# A minibinder against a bacterial hydroxyacylglutathione hydrolase

## The covered surface

The binder covered a stretch of β-sheet and the neighbouring loops on a bacterial hydroxyacylglutathione hydrolase. The target's strands offered leucine and aromatic side chains, while its loops were more polar.

Target sequence, possibly a single domain of the enzyme: MLDTPGHTFCHVCLKLVEQEKAKALFTGDTLFNAGVGNCYRGGDPEILAQTVLEQIYPLENEILLYPGHDYLESNLKFTLSLDPSNQDAIDTLEESARLQKDVEFLTTNLGKEKKINTFLQCDHPSEDLKKNVQKKSDLKLLPNDPKSLFVSLRSLRDHW

Starting binder, 65 residues: RIPVPDAELLLQQMYPSVDSDGNEYERIEVVYRKILNGRPYVINEFYRVEGDQPVLELVQRLPLN

Computed backbone of the complex, before any changes:
Amino acid sequence: MLDTPGHTFCHVCLKLVEQEKAKALFTGDTLFNAGVGNCYRGGDPEILAQTVLEQIYPLENEILLYPGHDYLESNLKFTLSLDPSNQDAIDTLEESARLQKDVEFLTTNLGKEKKINTFLQCDHPSEDLKKNVQKKSDLKLLPNDPKSLFVSLRSLRDHW
Amino acid sequence: RIPVPDAELLLQQMYPSVDSDGNEYERIEVVYRKILNGRPYVINEFYRVEGDQPVLELVQRLPLN
């Protein structure tokens, strides 16, 4: 059980362990496919950044994600608006377009999310991601630390 | 608050959420372990609170070994 504040003051993610191996993470409204939760309803983007970057990002790459909303297509379009050469995001968007809407869902693991989810790329962002976040946020200098980049991404997504 | 008959409750939480249309609502998440047809599952249910009644919104099922 992980205490995951940020989206709201009181939100928890459940980590399922089977035979001493982390198998799945039930992420509610904290982490989605290719995105993260918003902070409109009593959340704090700096706390969300801390939760995601310090408690979720370090988890095992094979952990399957079970988010509370299916926002994969919308969130992939956001990823590609900032990182248009991201081949993993391009491929995943094409795969999702073949699924029967509201019937079929693409399950990802954390390793895949680190390739398609900009909020999980703040430690090692691509040059395109850095450039476009700075440009669209109208910043003279993009902050160097992952938490500040995360907060900038959250703000861009909120206004996207 | 939401009963889980013949199951082991793992988590029940309520938090504010926003749907894809931007409507704010209260959400209940229930995660439980249940044996179905001899096989254990972890089941995650999401409810939208409408007035006094929870309305089931999404169900996820993860089979265990």

Four binder strands and a C-terminal loop formed the interface. They lay against target L14, L16, F26 and Y66 in the strands, and against target D29, R41, G68 and H69 in the loops. All structures and effects on binding came from a structure prediction model, and are presumably fair estimates rather than measurements. Each candidate was made from, and compared with, the best design up to that point, called the template.

## The binder's four-stranded face

The first candidate carried Q to Y at position 60, in strand 4, and was expected to be a stronger binder. The glutamine had rested against target Y66 and hydrogen-bonded to the backbone of target P67. Tyrosine kept both interactions and also packed against P67, which suggests that an aromatic ring with a polar tip filled this site better. Although binder S17, V18 and Y25 lost contacts with target R41, the candidate became the template.

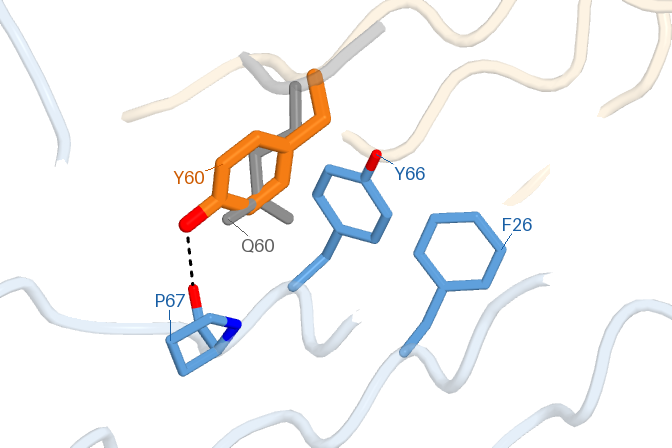
Q to Y at position 60, with the old side chain in gray, the new one in orange and target F26, Y66 and P67 in blue. In every panel, a dashed line is a polar contact in that particular model; the description keeps to bonds found in a majority of the models.

Changing P to L at position 16, in strand 1, left predicted binding about the same. Proline had touched target T8 and R41 and made a backbone hydrogen bond to target H7, whereas leucine retained only the R41 contact. Binder E24 also lost its salt bridge to R41. These interactions appeared dispensable, but the change was not carried forward.

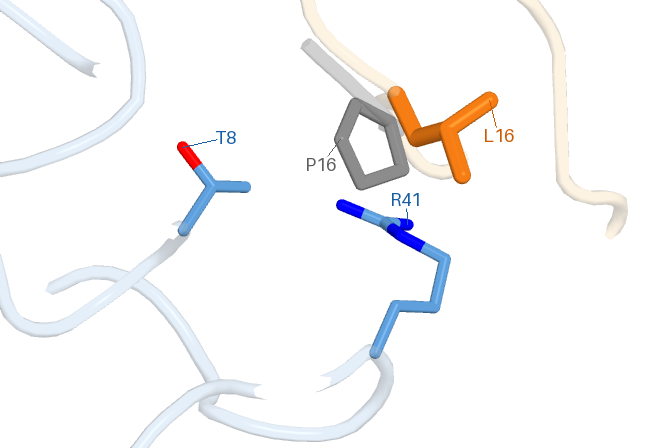
P to L at position 16, beside target T8 and R41.

With F to L at position 46, in strand 3, the candidate was expected to bind much like the template, which stayed in place. Phenylalanine had lain over target G28 and G68, and the smaller leucine reached only G68. Polar contacts shifted elsewhere: binder R27 lost its salt bridge to target D29, for example, while binder S17 and Y25 gained backbone hydrogen bonds to target R41. Gains and losses may have balanced.

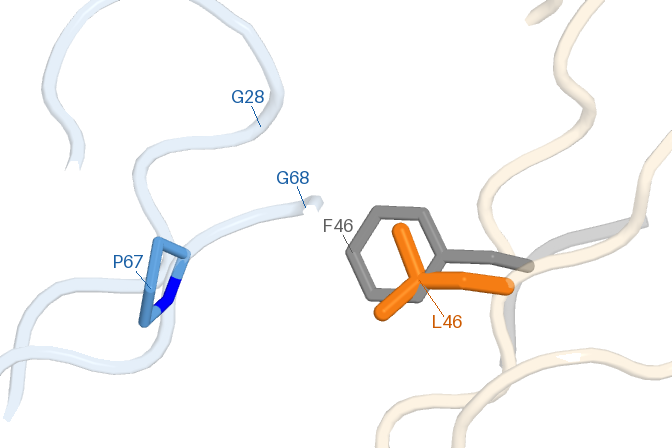
F to L at position 46, with target G28, P67 and G68.

After V to M at position 31, in strand 2, a weaker binder was expected. Both side chains met target L14, and the only other differences were added contacts, so the contacts did not explain the decline. Methionine is more flexible than the β-branched valine and less inclined to form a strand, which may have mattered. Valine was retained.

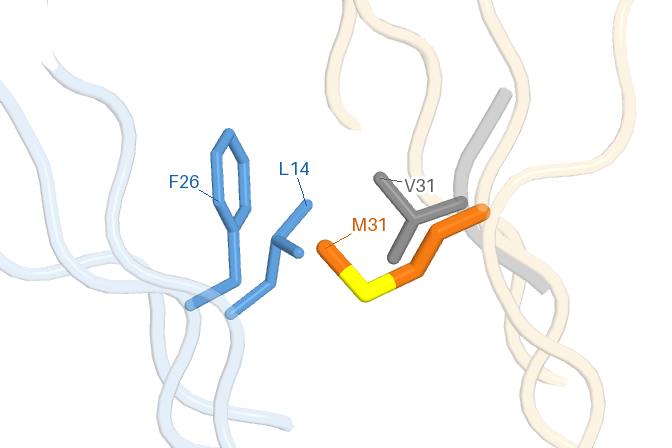
V to M at position 31, near target L14 and F26.

The change of V to A at position 42, in strand 3, made little difference to expected binding and was not kept. Valine had sat against target L16 and F26, which alanine only grazed. Binder L62 also lost touch with target L16, but binder V31 gained contact with F26, perhaps in partial compensation.

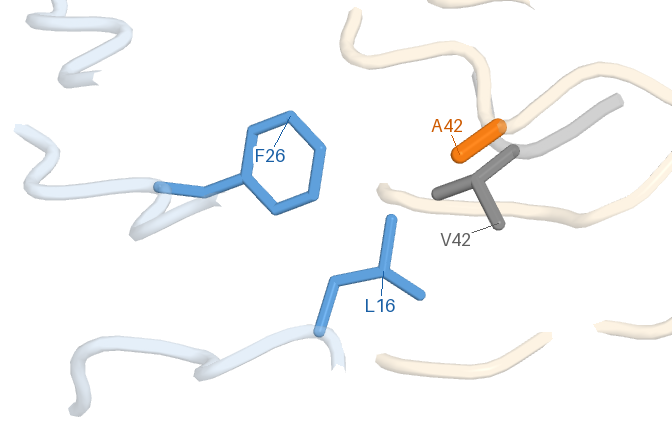
V to A at position 42, facing target L16 and F26.

A candidate with P to A at position 16 was expected to be neither stronger nor weaker. Alanine preserved the backbone hydrogen bond to target H7 and the packing against target R41, giving up only target T8. The proline ring thus seemed to add little, although it remained in the template.

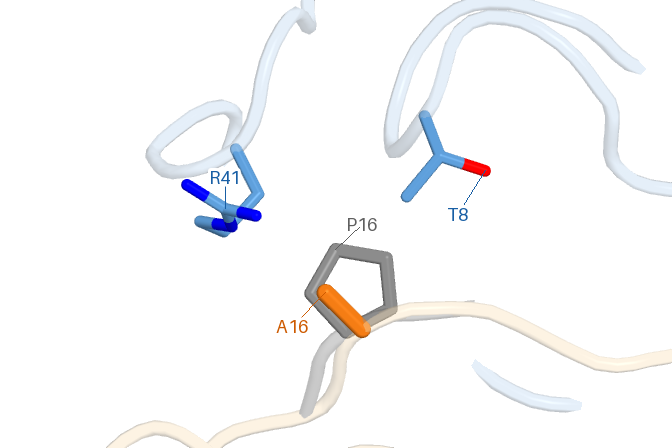
P to A at position 16, with target T8 and R41.

The candidate with V to I at position 31 was expected to be a stronger binder and became the template. Valine had reached only target L14, while isoleucine spanned L14 and F26. Its extra carbon probably extended the hydrophobic contact without sacrificing the β-branching that suits a strand. Elsewhere, binder L64 came against target E18, and binder L62 lost contact with target L16.

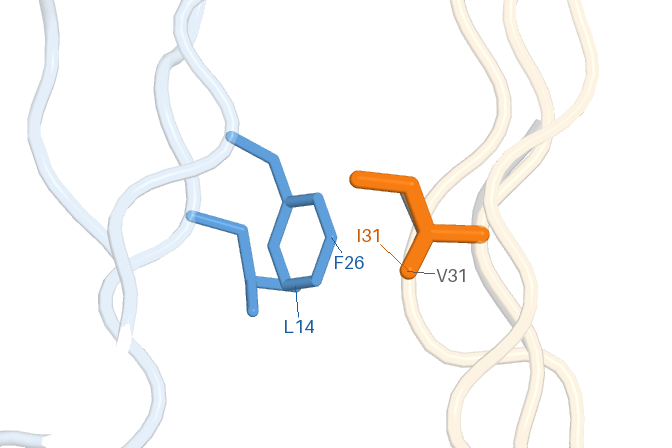
V to I at position 31, facing target L14 and F26.

Reversing a charge in strand 2, with E to R at position 26, left expected binding essentially unchanged. Glutamate had formed a salt bridge with target R41, whereas arginine found no lasting partner on the target. That ion pair apparently contributed little, possibly because binder E24 also paired with R41. The template kept its glutamate.

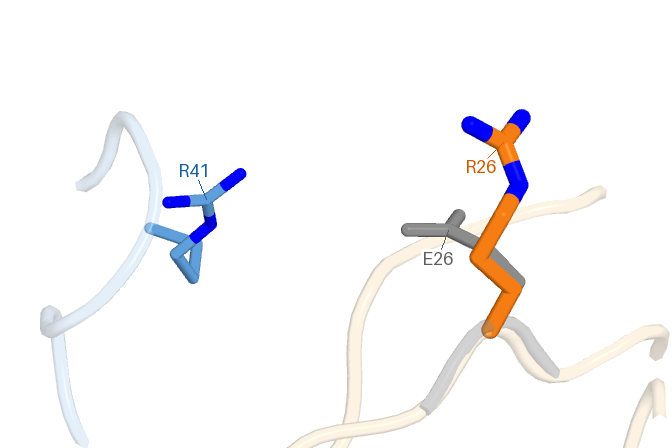
E to R at position 26, near target R41.

With L to I at position 62, in strand 4, predicted binding stayed level and the change was set aside. Leucine had touched target K23 and Y66, and isoleucine exchanged K23 for F26, while binder L64 lost contact with target E18. The two equally sized aliphatic side chains appeared interchangeable here.

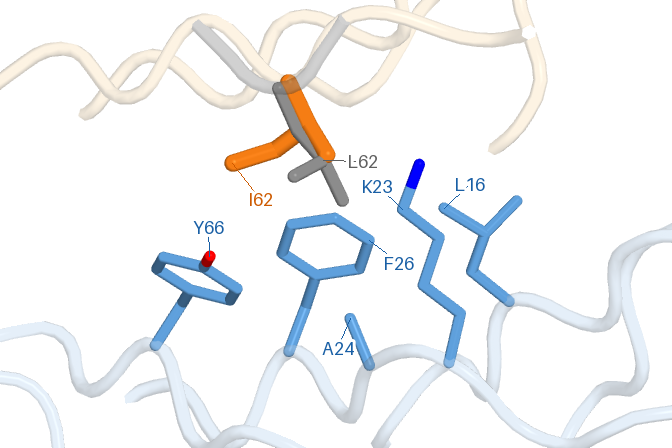
L to I at position 62, among target L16, K23, A24, F26 and Y66.

Changing L to R at position 58, also in strand 4, gave a candidate expected to match the template. Arginine maintained leucine's packing against target G68 and added a hydrogen bond to the backbone of target P67, but binder L64 again lost target E18. The new bond may only have repaid the cost of ordering a long, charged side chain. Leucine stayed.

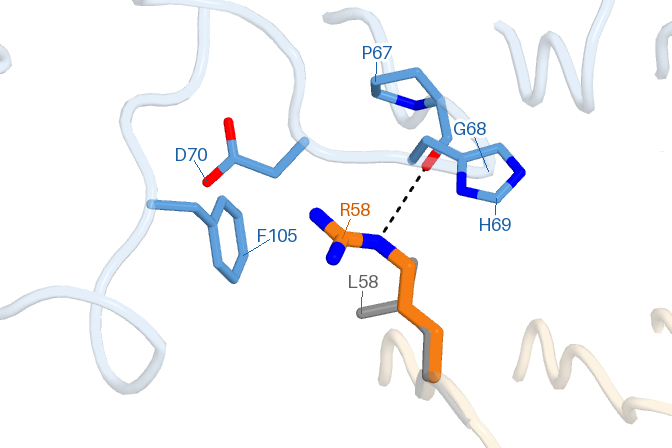
L to R at position 58, with target P67, G68, H69, D70 and F105.

## Strand 2 opposite target F26

The candidate carrying I to Y at position 31 was expected to be a weaker binder and was dropped. Tyrosine met target L14 and F26, as isoleucine had, but hydrogen bonds rearranged elsewhere. Binder P16, S17 and V18 lost theirs to target H7, H69 and Y71, respectively, while binder S17 and Y25 gained others. The bulky ring may have altered how the sheet sat on the target.

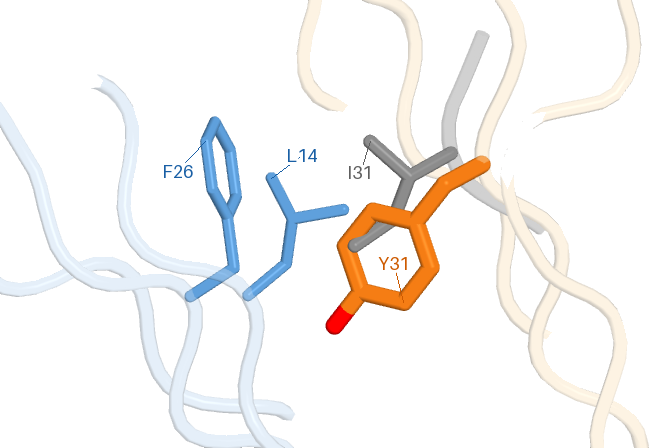
I to Y at position 31, beside target L14 and F26.

Changing E to Y at position 29 also produced what was expected to be a weaker binder, so glutamate was retained. It had only brushed target H11, F26 and G28, whereas tyrosine packed against G28. The same three strand 1 hydrogen bonds disappeared as in the preceding candidate, although new ones formed to target D29 and R41. There may have been too little room for a ring without displacing the binder.

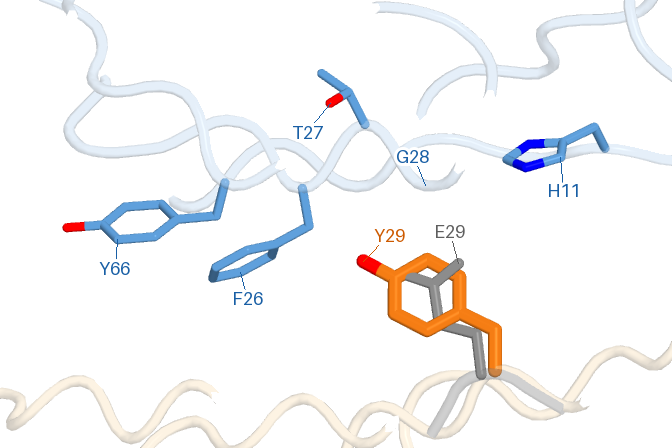
E to Y at position 29, with target H11, F26, T27, G28 and Y66.

## Strand 4 and the C-terminal loop

With L to W at position 62, the candidate was expected to be a far weaker binder and was discarded. Tryptophan kept leucine's contacts with target K23 and Y66 and added target L16, A24 and L64. However, binder P63 lost its backbone hydrogen bond to K23, and the binder's own L64 left target E18. The large indole probably crowded the site and pushed the adjoining loop out of position.

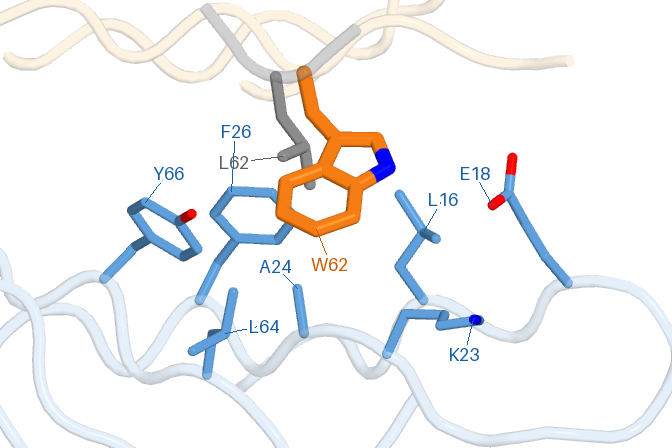
L to W at position 62, among target L16, E18, K23, A24, F26, L64 and Y66.

In the binder's loop, L to R at position 64 was expected to yield a weaker binder and was not adopted. Leucine had simply rested against target E18. Arginine added a salt bridge to E18, packing against target L16 and a hydrogen bond to the backbone of target V17. Meanwhile, binder P63 and N65 lost their backbone hydrogen bonds to target K23 and E18, and binder L62 shifted from K23 to target F26. These disturbances seemingly outweighed the gains.

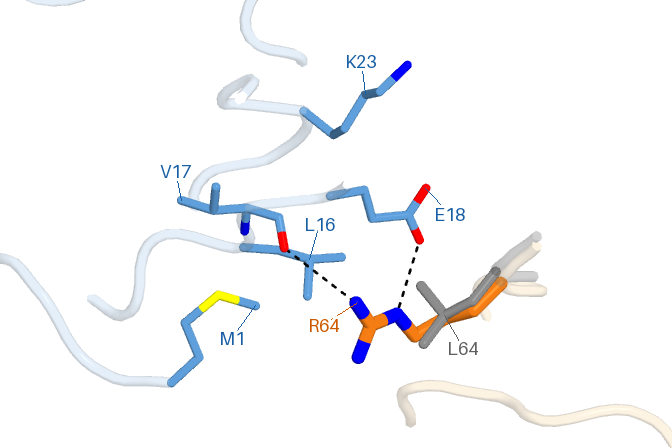
L to R at position 64, with target M1, L16, V17, E18 and K23.

Removing the side chain, with L to G at position 64, was likewise predicted to weaken binding. Glycine scarcely reached target E18, and binder L62 again exchanged target K23 for F26. Lost packing and a more flexible loop were plausible causes, and the template kept its leucine.

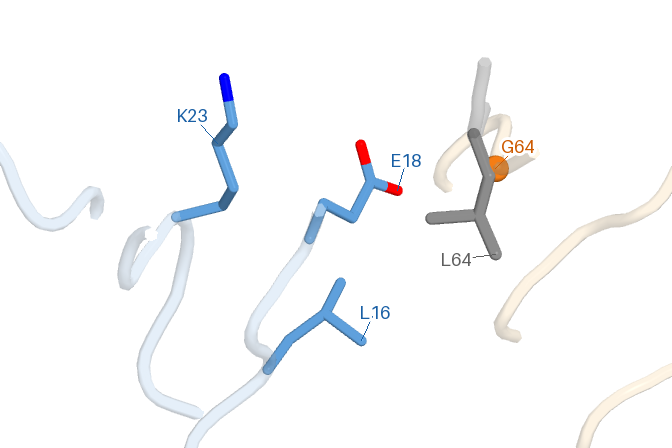
L to G at position 64, near target L16, E18 and K23.

## Strand 2 beside target D29 and H69

The candidate with R to V at position 27 was expected to bind about as well as the template and was not carried forward. Arginine had formed a salt bridge with target D29, and had both packed against and hydrogen-bonded to target G68 and H69. Valine made no persistent contact. Binder S17 and V18 lost hydrogen bonds as well, while S17 and Y25 gained others. Those gains, or valine's preference for strands, may have compensated, but the contacts did not fully explain the tolerance.

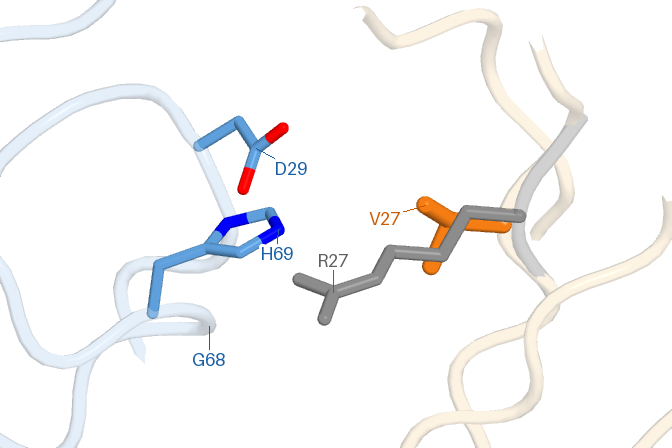
R to V at position 27, with target D29, G68 and H69.

## The interface as a whole

The best design combined Q to Y at position 60 with V to I at position 31. It was expected to be a far stronger binder than the starting design, and its interface was predicted with confidence.

Final binder: RIPVPDAELLLQQMYPSVDSDGNEYERIEVIYRKILNGRPYVINEFYRVEGDQPVLELVYRLPLN

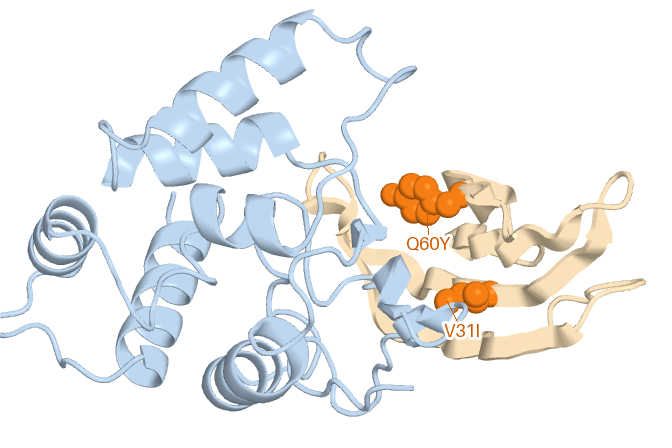
The final complex, with the target in pale blue, the binder in pale orange and the changed side chains, I31 and Y60, as orange spheres.

The predictions favored closely fitted hydrophobic packing on and beside the target's sheet. Binder position 31 did best with a medium-sized, β-branched side chain bridging target L14 and F26. Position 60 did better with tyrosine, which in the final design lay against target Y66, P67 and F105 and kept the hydrogen bond to the P67 backbone. Leucine or isoleucine suited position 62, and leucine suited position 64. Binder positions 16, 26, 27, 42, 46 and 58 tolerated the changes tried, even the loss of a salt bridge, without gaining from them.

The predictions disfavored methionine at position 31, tyrosine at 29 or 31, arginine or glycine at 64 and, above all, tryptophan at 62. They argued against adding contacts at the expense of the backbone hydrogen bonds that held the binder's C-terminal end to target E18 and K23.